# Fitting a minibinder to a 2TM effector domain

The target is a SMODS and SLOG-associating 2TM effector domain-containing protein from Cyanobacteriota. Its binding site is mostly helical, with a long hydrophobic surface and a cluster of positively charged side chains at one end.

The target sequence, which may be one domain of the protein: MNDNSTVSETQLNTLRSQIASSLEKAQAQKNALKRKNARYITTNIILSALAALLAGMAGTIGNAQNWKVTCLFAAVCSAGVTVTTKLQTAEQLTEASECVGQLKALKVETVTPTYDLGQVSGKYQQILSEFSAIDI

The starting design, an 82-residue minibinder: QLFYIKTTLETDKFPFEEIVNNPLSSPLVKTYAKAILKAVEGVEENMEKELEEPELSEEEKEIVEEILEAAEEMKKMAKLLQ

Backbone model:
């Protein structure tokens, strides 16, 4: 380890810049996933309301045509299941939130008077490795 | 699954016309049709906003587009009942 204070200050500033850049990217991805998750949750709520409306209409129009309304009801429910199971936004949002949390904690550590540059650099590399699916 | 839903809606035409022409059709059925139309427009709005996201995968895009196509058919059906 070189204890040259000028080299250590340059390495610290580079590391802080890298952490800040990664945090900004992670926060942007978290925010995008929040919007996507809200749209999918809202869409599922609306599809559930559609299913309820179709069930109410089926109860009104009599047995001869109920199978046709039932087919549309099944289609609406299938779309809702597909959105929930094929568009796994909640897990991605959880992962992005964890990444942001760890990068924020690491950023705070870099301004702590007694921080260890080697430890912080190692933690940063662990975060990059753990969250490799996120572009940070 | 979305292909199967889409094919059912498109090829085996949902019979809203039969419902509207039935002498037992009521103001309640027309009220349901209005509510269905409004709900489908909400789904369309959300899915159109989703297509604007730059990080949407091709698989997600195809699913969103299939939902939009199904929503358009549901709107056509609901308009026939108004």
């Amino acid at each position: 380890m070189n204890d040259n204070s000028t080299v250590s200050e340059t390495q610290l500033n580079t590391l802080r810049s890298q952490i800040a850049s990664s945090l900004e990217k992670a926060q942007a991805q978290k925010n995008a996933l929040k919007r996507k998750n809200a749209r999918y949750i809202t869409t599922n709520i609306i599809l559930s309301a559609l299913a309820a409306l179709l069930a109410g209409m089926a109860g009104t129009i009599g047995n001869a045509q109920n199978w046709k309304v039932t087919c549309l009801f099944a289609a609406v429910c299938s779309a809702g299941v597909t959105v929930t199971t094929k568009l796994q936004t909640a897990e991605q949002l959880t992962e992005a939130s964890e990444c942001v949390g760890q990068l924020k904690a690491l950023k705070v550590e870099t301004v702590t008077p007694t921080y260890d540059l080697g430890q912080v650099s190692g933690k940063y590399q662990q975060i990059l490795s753990e969250f490799s699916a996120i572009d940070i | 699954q979305l292909f199967y839903i889409k094919t059912t809606l498109e090829t085996d035409k949902f019979p809203f016309e039969e419902i509207v022409n039935n002498p037992l059709s009521s103001p309640l059925v027309k009220t349901y049709a209005k509510a269905i139309l409004k709900a489908v427009e909400g789904v369309e709005e959300n899915m159109e906003k989703e297509l604007e996201e730059p990080e949407l995968s091709e698989e997600e895009k195809e699913i969103v587009e299939e939902i939009l196509e199904a929503a358009e058919e549901m709107k056509k059906m609901a308009k026939l009942l108004q």

All structures here are computed, so every effect on binding is a prediction rather than a measurement.

The binder's third helix lays nonpolar side chains along target Ile46, Leu50, Leu53 and Met57, while its fourth covers target Leu72, Val76 and Leu87. Binder glutamates face the target's basic patch of Arg35, Lys36 and Arg39. Each trial modifies the best design so far, called the reference, and is compared with it. Substitutions always belong to the binder.

## 1. Val43→Tyr, Glu60→Tyr and Met77→Leu

What happens to binding when these three go in together? Predicted binding decreases sharply, and the starting design remains the reference.

Binder Val43 sits against target Thr43 and Ile46, Glu60 forms a salt bridge with target Lys36, and Met77 touches target Leu72. The tyrosines add bulk and remove a charge, either of which could hurt, but the variant cannot be placed reliably on the target.

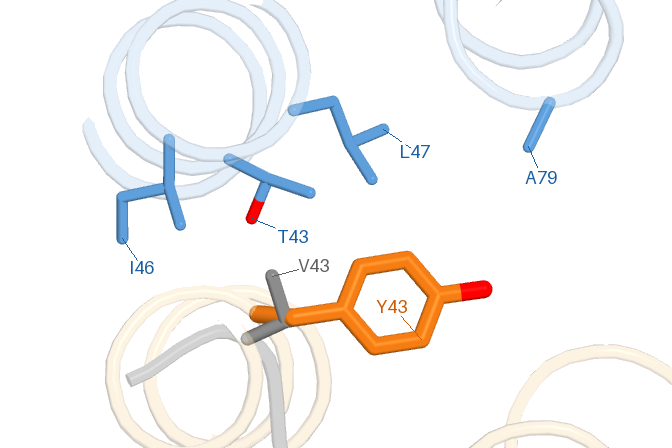
Val43→Tyr overlaid on the reference pose near target Thr43, Ile46 and Leu47, with the old side chain gray, the new one orange and target residues blue. In every panel, a dashed line is a polar contact in that particular model; the text counts only contacts that most of the models share.

## 2. Glu50→Tyr and Glu53→Ile

How does a binder carrying this pair fare? Binding is predicted to deteriorate badly, so neither is kept.

Binder Glu50, in helix 3, pairs with target Lys36 and Arg39, while Glu53, in the following loop, pairs with target Arg35 and Arg39. No dependable pose emerges for the variant. Removing both acids at once may leave the basic patch poorly matched.

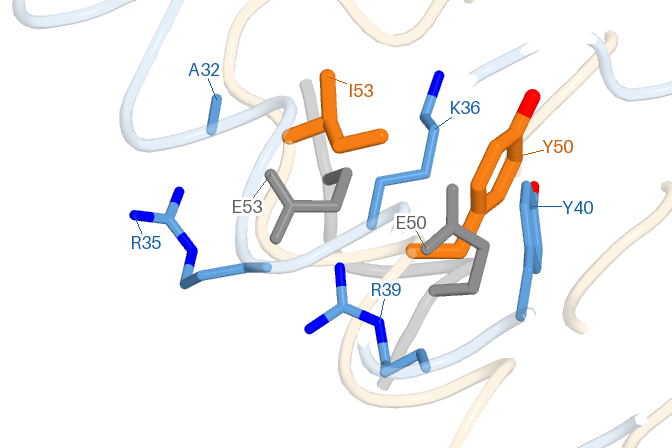
Glu50→Tyr and Glu53→Ile overlaid on the reference pose beside target Arg35, Lys36, Arg39 and Tyr40.

## 3. Ile36→Leu, Glu50→Asp and Ile63→Phe

Does this set improve, impair or maintain binding? It is expected to impair it severely, and the reference stands.

Binder Ile36 nestles among target Leu50, Leu53 and Met57, and Ile63 meets target Thr82, Lys86 and Leu87. Both stay hydrophobic but change shape, while Asp50 keeps its charge with less reach. A poorer fit is plausible, though the variant's placement is too uncertain to show where.

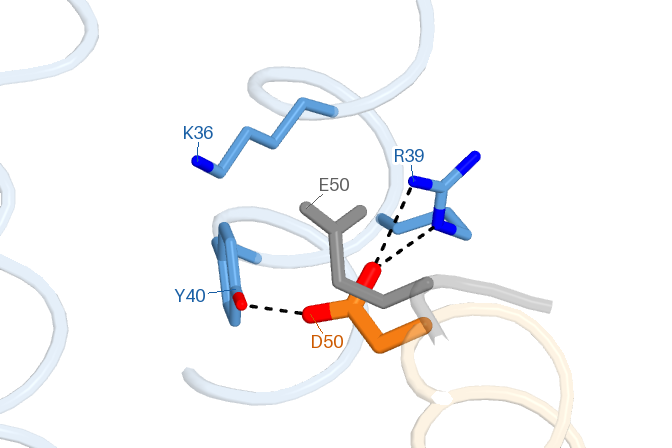
Glu50→Asp beside target Lys36, Arg39 and Tyr40.

## 4. Leu2→Ile, Ile5→Val and Asn46→Tyr

What is the impact on binding strength? Computed strength falls steeply, and the set is dropped.

In helix 1, binder Leu2 has no lasting target contact and Ile5 touches target Ala75. Binder Asn46, in helix 3, lies against target Arg39 and hydrogen-bonds to target Thr43. A bulky ring might disrupt that bond, but there is no trustworthy new pose, and the helix 1 changes could also matter.

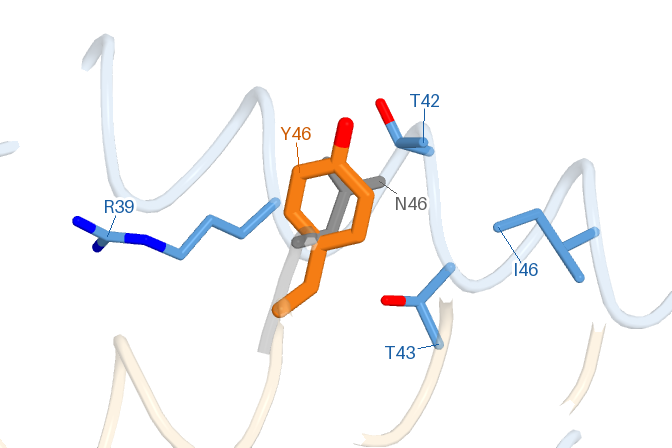
Asn46→Tyr among target Arg39, Thr42, Thr43 and Ile46.

## 5. Ala35→Phe and Met47→Tyr

Is the effect on affinity positive, negative or null? The prediction is strongly negative, so the reference is unchanged.

Binder Ala35 rests on target Leu53, and Met47 on target Tyr40 and Thr43. Rigid rings replacing a tiny side chain and a flexible one could prop helix 3 away from the target, although the model offers no settled arrangement to confirm it.

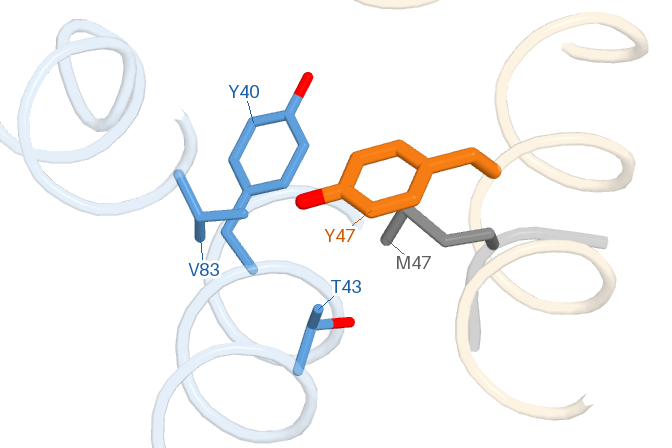
Met47→Tyr near target Tyr40, Thr43 and Val83.

## 6. Ile36→Phe and Met47→Ile

Suppose these two are introduced: what happens to binding? Modelled binding drops a long way, and both are discarded.

Phenylalanine needs more room beside target Leu50, Leu53 and Met57, and branched isoleucine is less adaptable than methionine beside target Tyr40. The variant finds no convincing pose. Shape may matter at these positions, but neither has been changed alone.

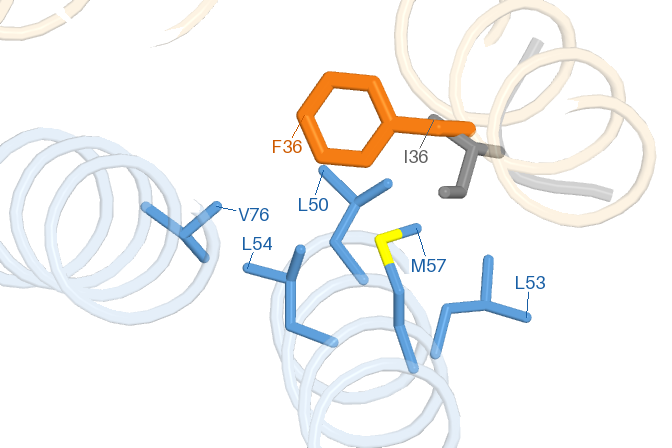
Ile36→Phe facing target Leu50, Leu53, Leu54, Met57 and Val76.

## 7. Glu18→Asp

What happens when the binder carries this shorter acid? Predicted binding stays about level, and Glu18 is retained.

Binder Glu18, in helix 2, makes no consistent contact with the target, and aspartate only grazes target Gln65. Keeping the same charge at a peripheral position seems to change little.

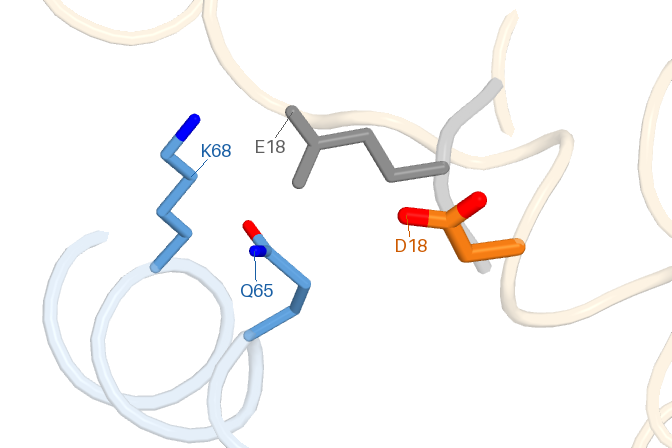
Glu18→Asp near target Gln65 and Lys68.

## 8. Val29→Ser and Lys49→Glu

Do these substitutions improve, impair or maintain binding? They are predicted to improve it, and the variant becomes the reference.

Both lie in helix 3. Binder residue 29 only brushes target Met57 and Thr60, whether valine or serine. Binder residue 49 leans on target Arg39 before and after, but now brings a negative charge to that positive neighbor. Relieving repulsion is a reasonable explanation, though the serine's share cannot be separated out.

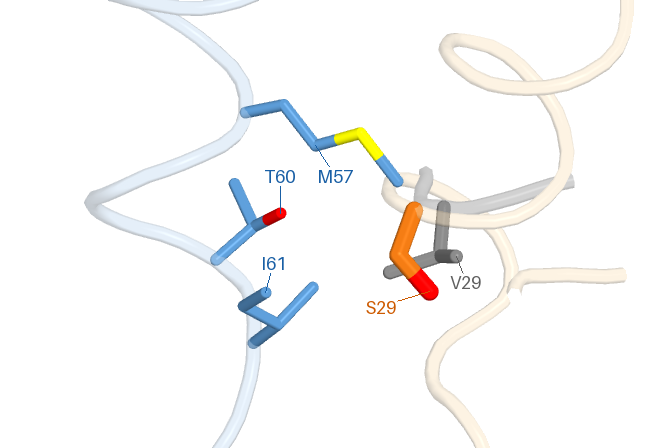
Val29→Ser beside target Met57, Thr60 and Ile61.

## 9. Ala39→Trp and Met74→Ile

How does this pair affect binding strength? Computed strength decreases, so neither carries forward.

Binder Trp39 keeps alanine's contact with target Leu50 and adds target Ala49. Binder Ile74 holds target Leu72 and Val76 but loses Ala75. Elsewhere, binder Ala35, Ile36 and Leu81 lose touch with target Leu53, Leu54 and Met57, respectively. The new shapes apparently disturb the packing around them.

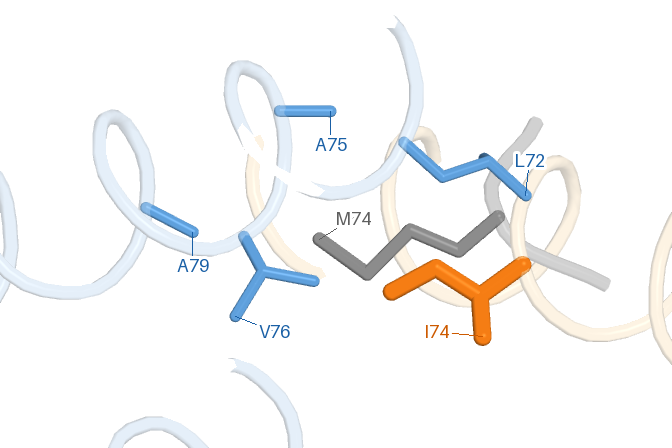
Met74→Ile against target Leu72, Ala75, Val76 and Ala79.

## 10. Glu53→Asp, Val64→Leu and Met77→Lys

Is the combined effect on affinity positive, negative or null? It is roughly null in the prediction, and the reference stays.

Binder Asp53 gives up the salt bridges to target Arg35 and Arg39, Leu64 loses a faint touch on target Leu87, and Lys77 leaves target Trp67, Cys71 and Leu72. The pose shifts, also breaking the bridge from binder Glu60 to target Lys36. New contacts may compensate: binder Gln1 and Leu2 reach target Tyr40, and binder Tyr4 reaches target Leu47.

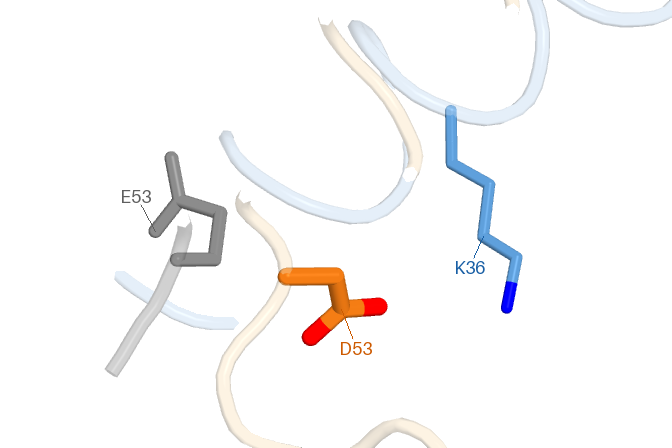
Glu53→Asp near target Lys36, with the old binder overlaid on the new pose.

## 11. Ala35→Pro, Val43→Gln and Met77→Arg

What happens to binding once these are introduced? Predicted binding decreases drastically, and all three are set aside.

Proline may distort helix 3 where it meets target Leu53. Glutamine brings a polar group toward target Ile46 and Leu47, and arginine brings a charge toward target Trp67 and Leu72. Without a reliable pose, these remain possible causes only.

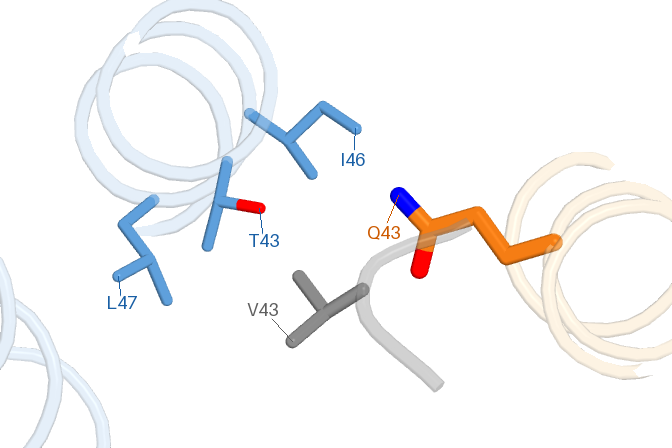
Val43→Gln overlaid on the reference pose by target Thr43, Ile46 and Leu47.

## 12. Ile63→Met, Met74→Lys and Leu80→Ser

What becomes of binding when helix 4 carries this trio? It is expected to deteriorate greatly, so the reference holds.

Binder Ile63 contacts target Lys86 and Leu87, Met74 covers target Leu72, Ala75 and Val76, and Leu80 lies along target Lys68. Burying lysine on a nonpolar surface is probably costly, and serine offers little packing, but how this variant would dock is unresolved.

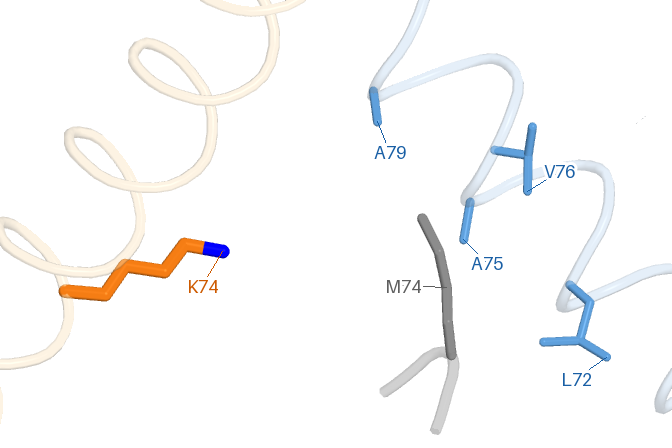
Met74→Lys overlaid on the reference pose by target Leu72, Ala75, Val76 and Ala79.

## 13. Ala70→Ile

Does this substitution improve, impair or maintain binding? It improves modelled binding and joins the reference.

Binder Ala70, in helix 4, has no regular partner on the target, whereas isoleucine reaches target Ala75. The larger side chain plausibly fills space left between two alanines. Other contacts adjust: binder Glu49 gains a salt bridge to target Arg39, binder Met74 trades target Ala75 for Leu50, and binder Val43 and Met47 each give up some packing.

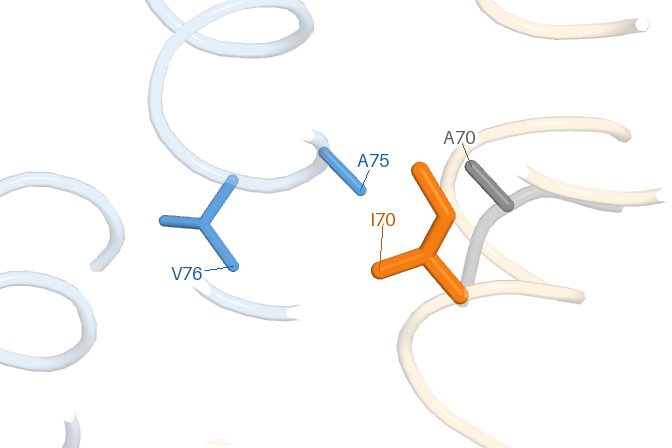
Ala70→Ile next to target Ala75 and Val76.

## 14. Leu9→Tyr

What does this substitution do to binding strength? Predicted strength is essentially unaffected, and Leu9 stays.

Binder Leu9, in helix 1, touches target Cys71 and Leu72. Tyrosine makes no sustained contact, and binder Ile5 also parts from target Ala75. That these losses cost so little suggests helix 1 plays a minor part in this interface.

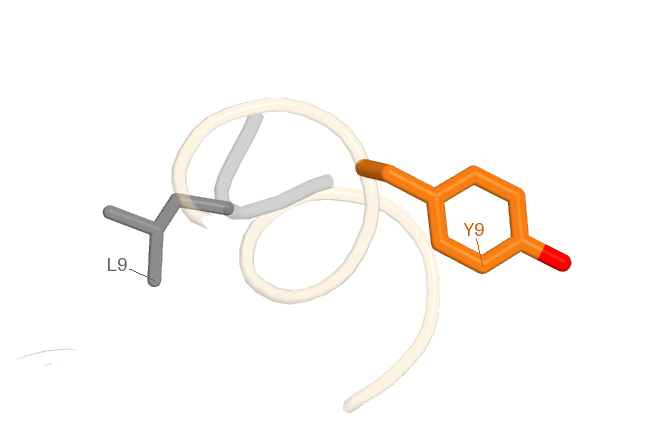
Leu9→Tyr with the old binder overlaid on the new pose and no target residue near enough to draw.

## 15. Val40→Ala

Is the effect of this smaller side chain on affinity positive, negative or null? The computed effect is close to null, and Val40 remains.

Binder Val40 presses against target Leu50, which alanine only skims. Its helix 3 neighbors Ile36 and Ala39 also face that leucine, perhaps making the valine's contribution dispensable.

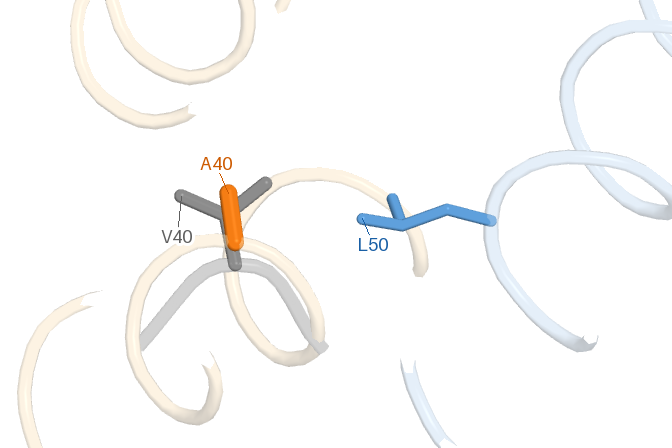
Val40→Ala beside target Leu50.

## 16. Phe14→His, Glu50→Val and Glu73→Phe

What happens to binding with these three in place? Predicted binding increases, and this variant becomes the reference.

Binder Glu73 hardly reaches target Leu72, but Phe73 settles onto target Cys71 and Ala75, a nonpolar surface suited to a ring. Binder Val50 loses glutamate's salt bridges and hydrogen bond yet still fits against target Lys36, Arg39 and Tyr40. In a binder loop, His14 gives up phenylalanine's contacts with target Trp67 and Lys68.

The pose also shifts, bringing binder Ile36 to target Leu72 and letting binder Asn46 hydrogen-bond to target Arg39. Better packing may outweigh the losses, but the credit belongs to the whole set.

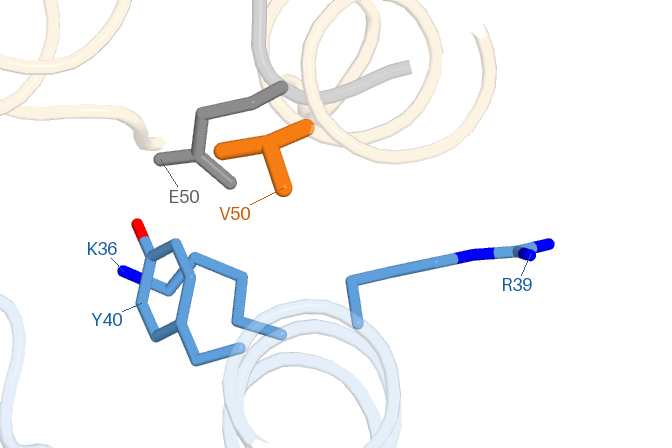
Glu50→Val against target Lys36, Arg39 and Tyr40.

## 17. Val50→Glu and Glu53→Asp

What happens when the binder carries these two acids? Binding is predicted to deteriorate, and the reference is kept.

Binder Glu50 recovers its salt bridges to target Lys36 and Arg39 and its hydrogen bond to target Tyr40. However, the shorter Asp53 loses the bridge to target Arg35, and binder Asn46 moves its hydrogen bond from target Arg39 to Thr43. Lost reach may contribute, but Asp53 was tolerated in trial 10's different setting, so the contacts do not fully explain the decline.

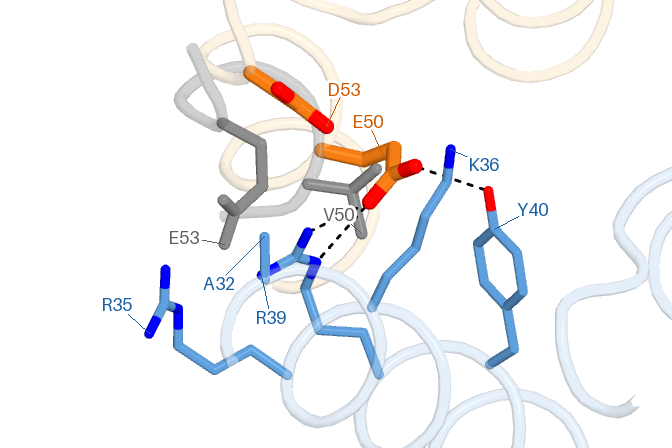
Val50→Glu and Glu53→Asp beside target Arg35, Lys36, Arg39 and Tyr40.

## What this target wants from a binder

The best design comes from trial 16 and ranks far above the start in predicted binding. It carries Phe14→His, Val29→Ser, Lys49→Glu, Glu50→Val, Ala70→Ile and Glu73→Phe.

Its sequence: QLFYIKTTLETDKHPFEEIVNNPLSSPLSKTYAKAILKAVEGVEENMEEVLEEPELSEEEKEIVEEILEIAEFMKKMAKLLQ

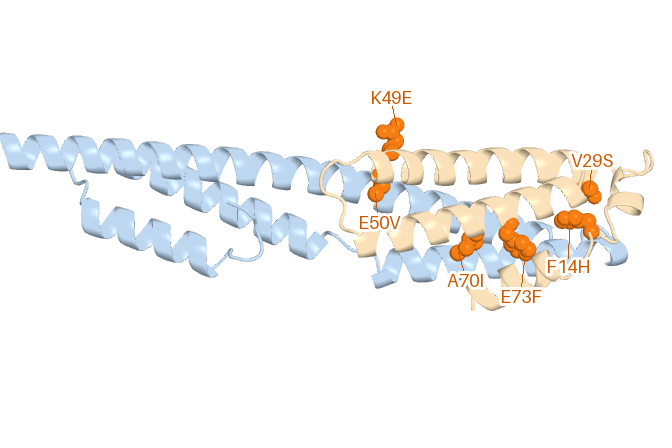
The final complex, with the target pale blue, the binder pale orange and side chains that differ from the start as orange spheres.

The predictions favor a continuous hydrophobic face across two binder helices. On helix 3, Tyr32, Ile36, Ala39, Val43 and Met47 follow the target from Met57 to Tyr40. On helix 4, Ile63, Ile67, Ile70, Phe73, Met74 and Met77 follow it from Leu87 to Trp67. Larger nonpolar side chains opposite target Ala75 appear useful, with direct support for binder Ile70 and support only in combination for Phe73.

Around the target's basic patch, the favored binder has glutamates at 49, 53 and 60 and a hydrogen-bonding asparagine at 46. Valine serves at binder position 50, so not every available salt bridge needs to be made.

The predictions disfavor sets that put aromatic bulk at already engaged binder positions such as 35, 36, 39, 43, 46 and 47, remove the acids at 50 and 53 together, place proline in helix 3 or put a charge at 74. Each of those cautions rests on combined substitutions. Overall, the models favor preserving the close-fitting core, filling nonpolar gaps beside it and meeting the target's positive end with acids long enough to reach it.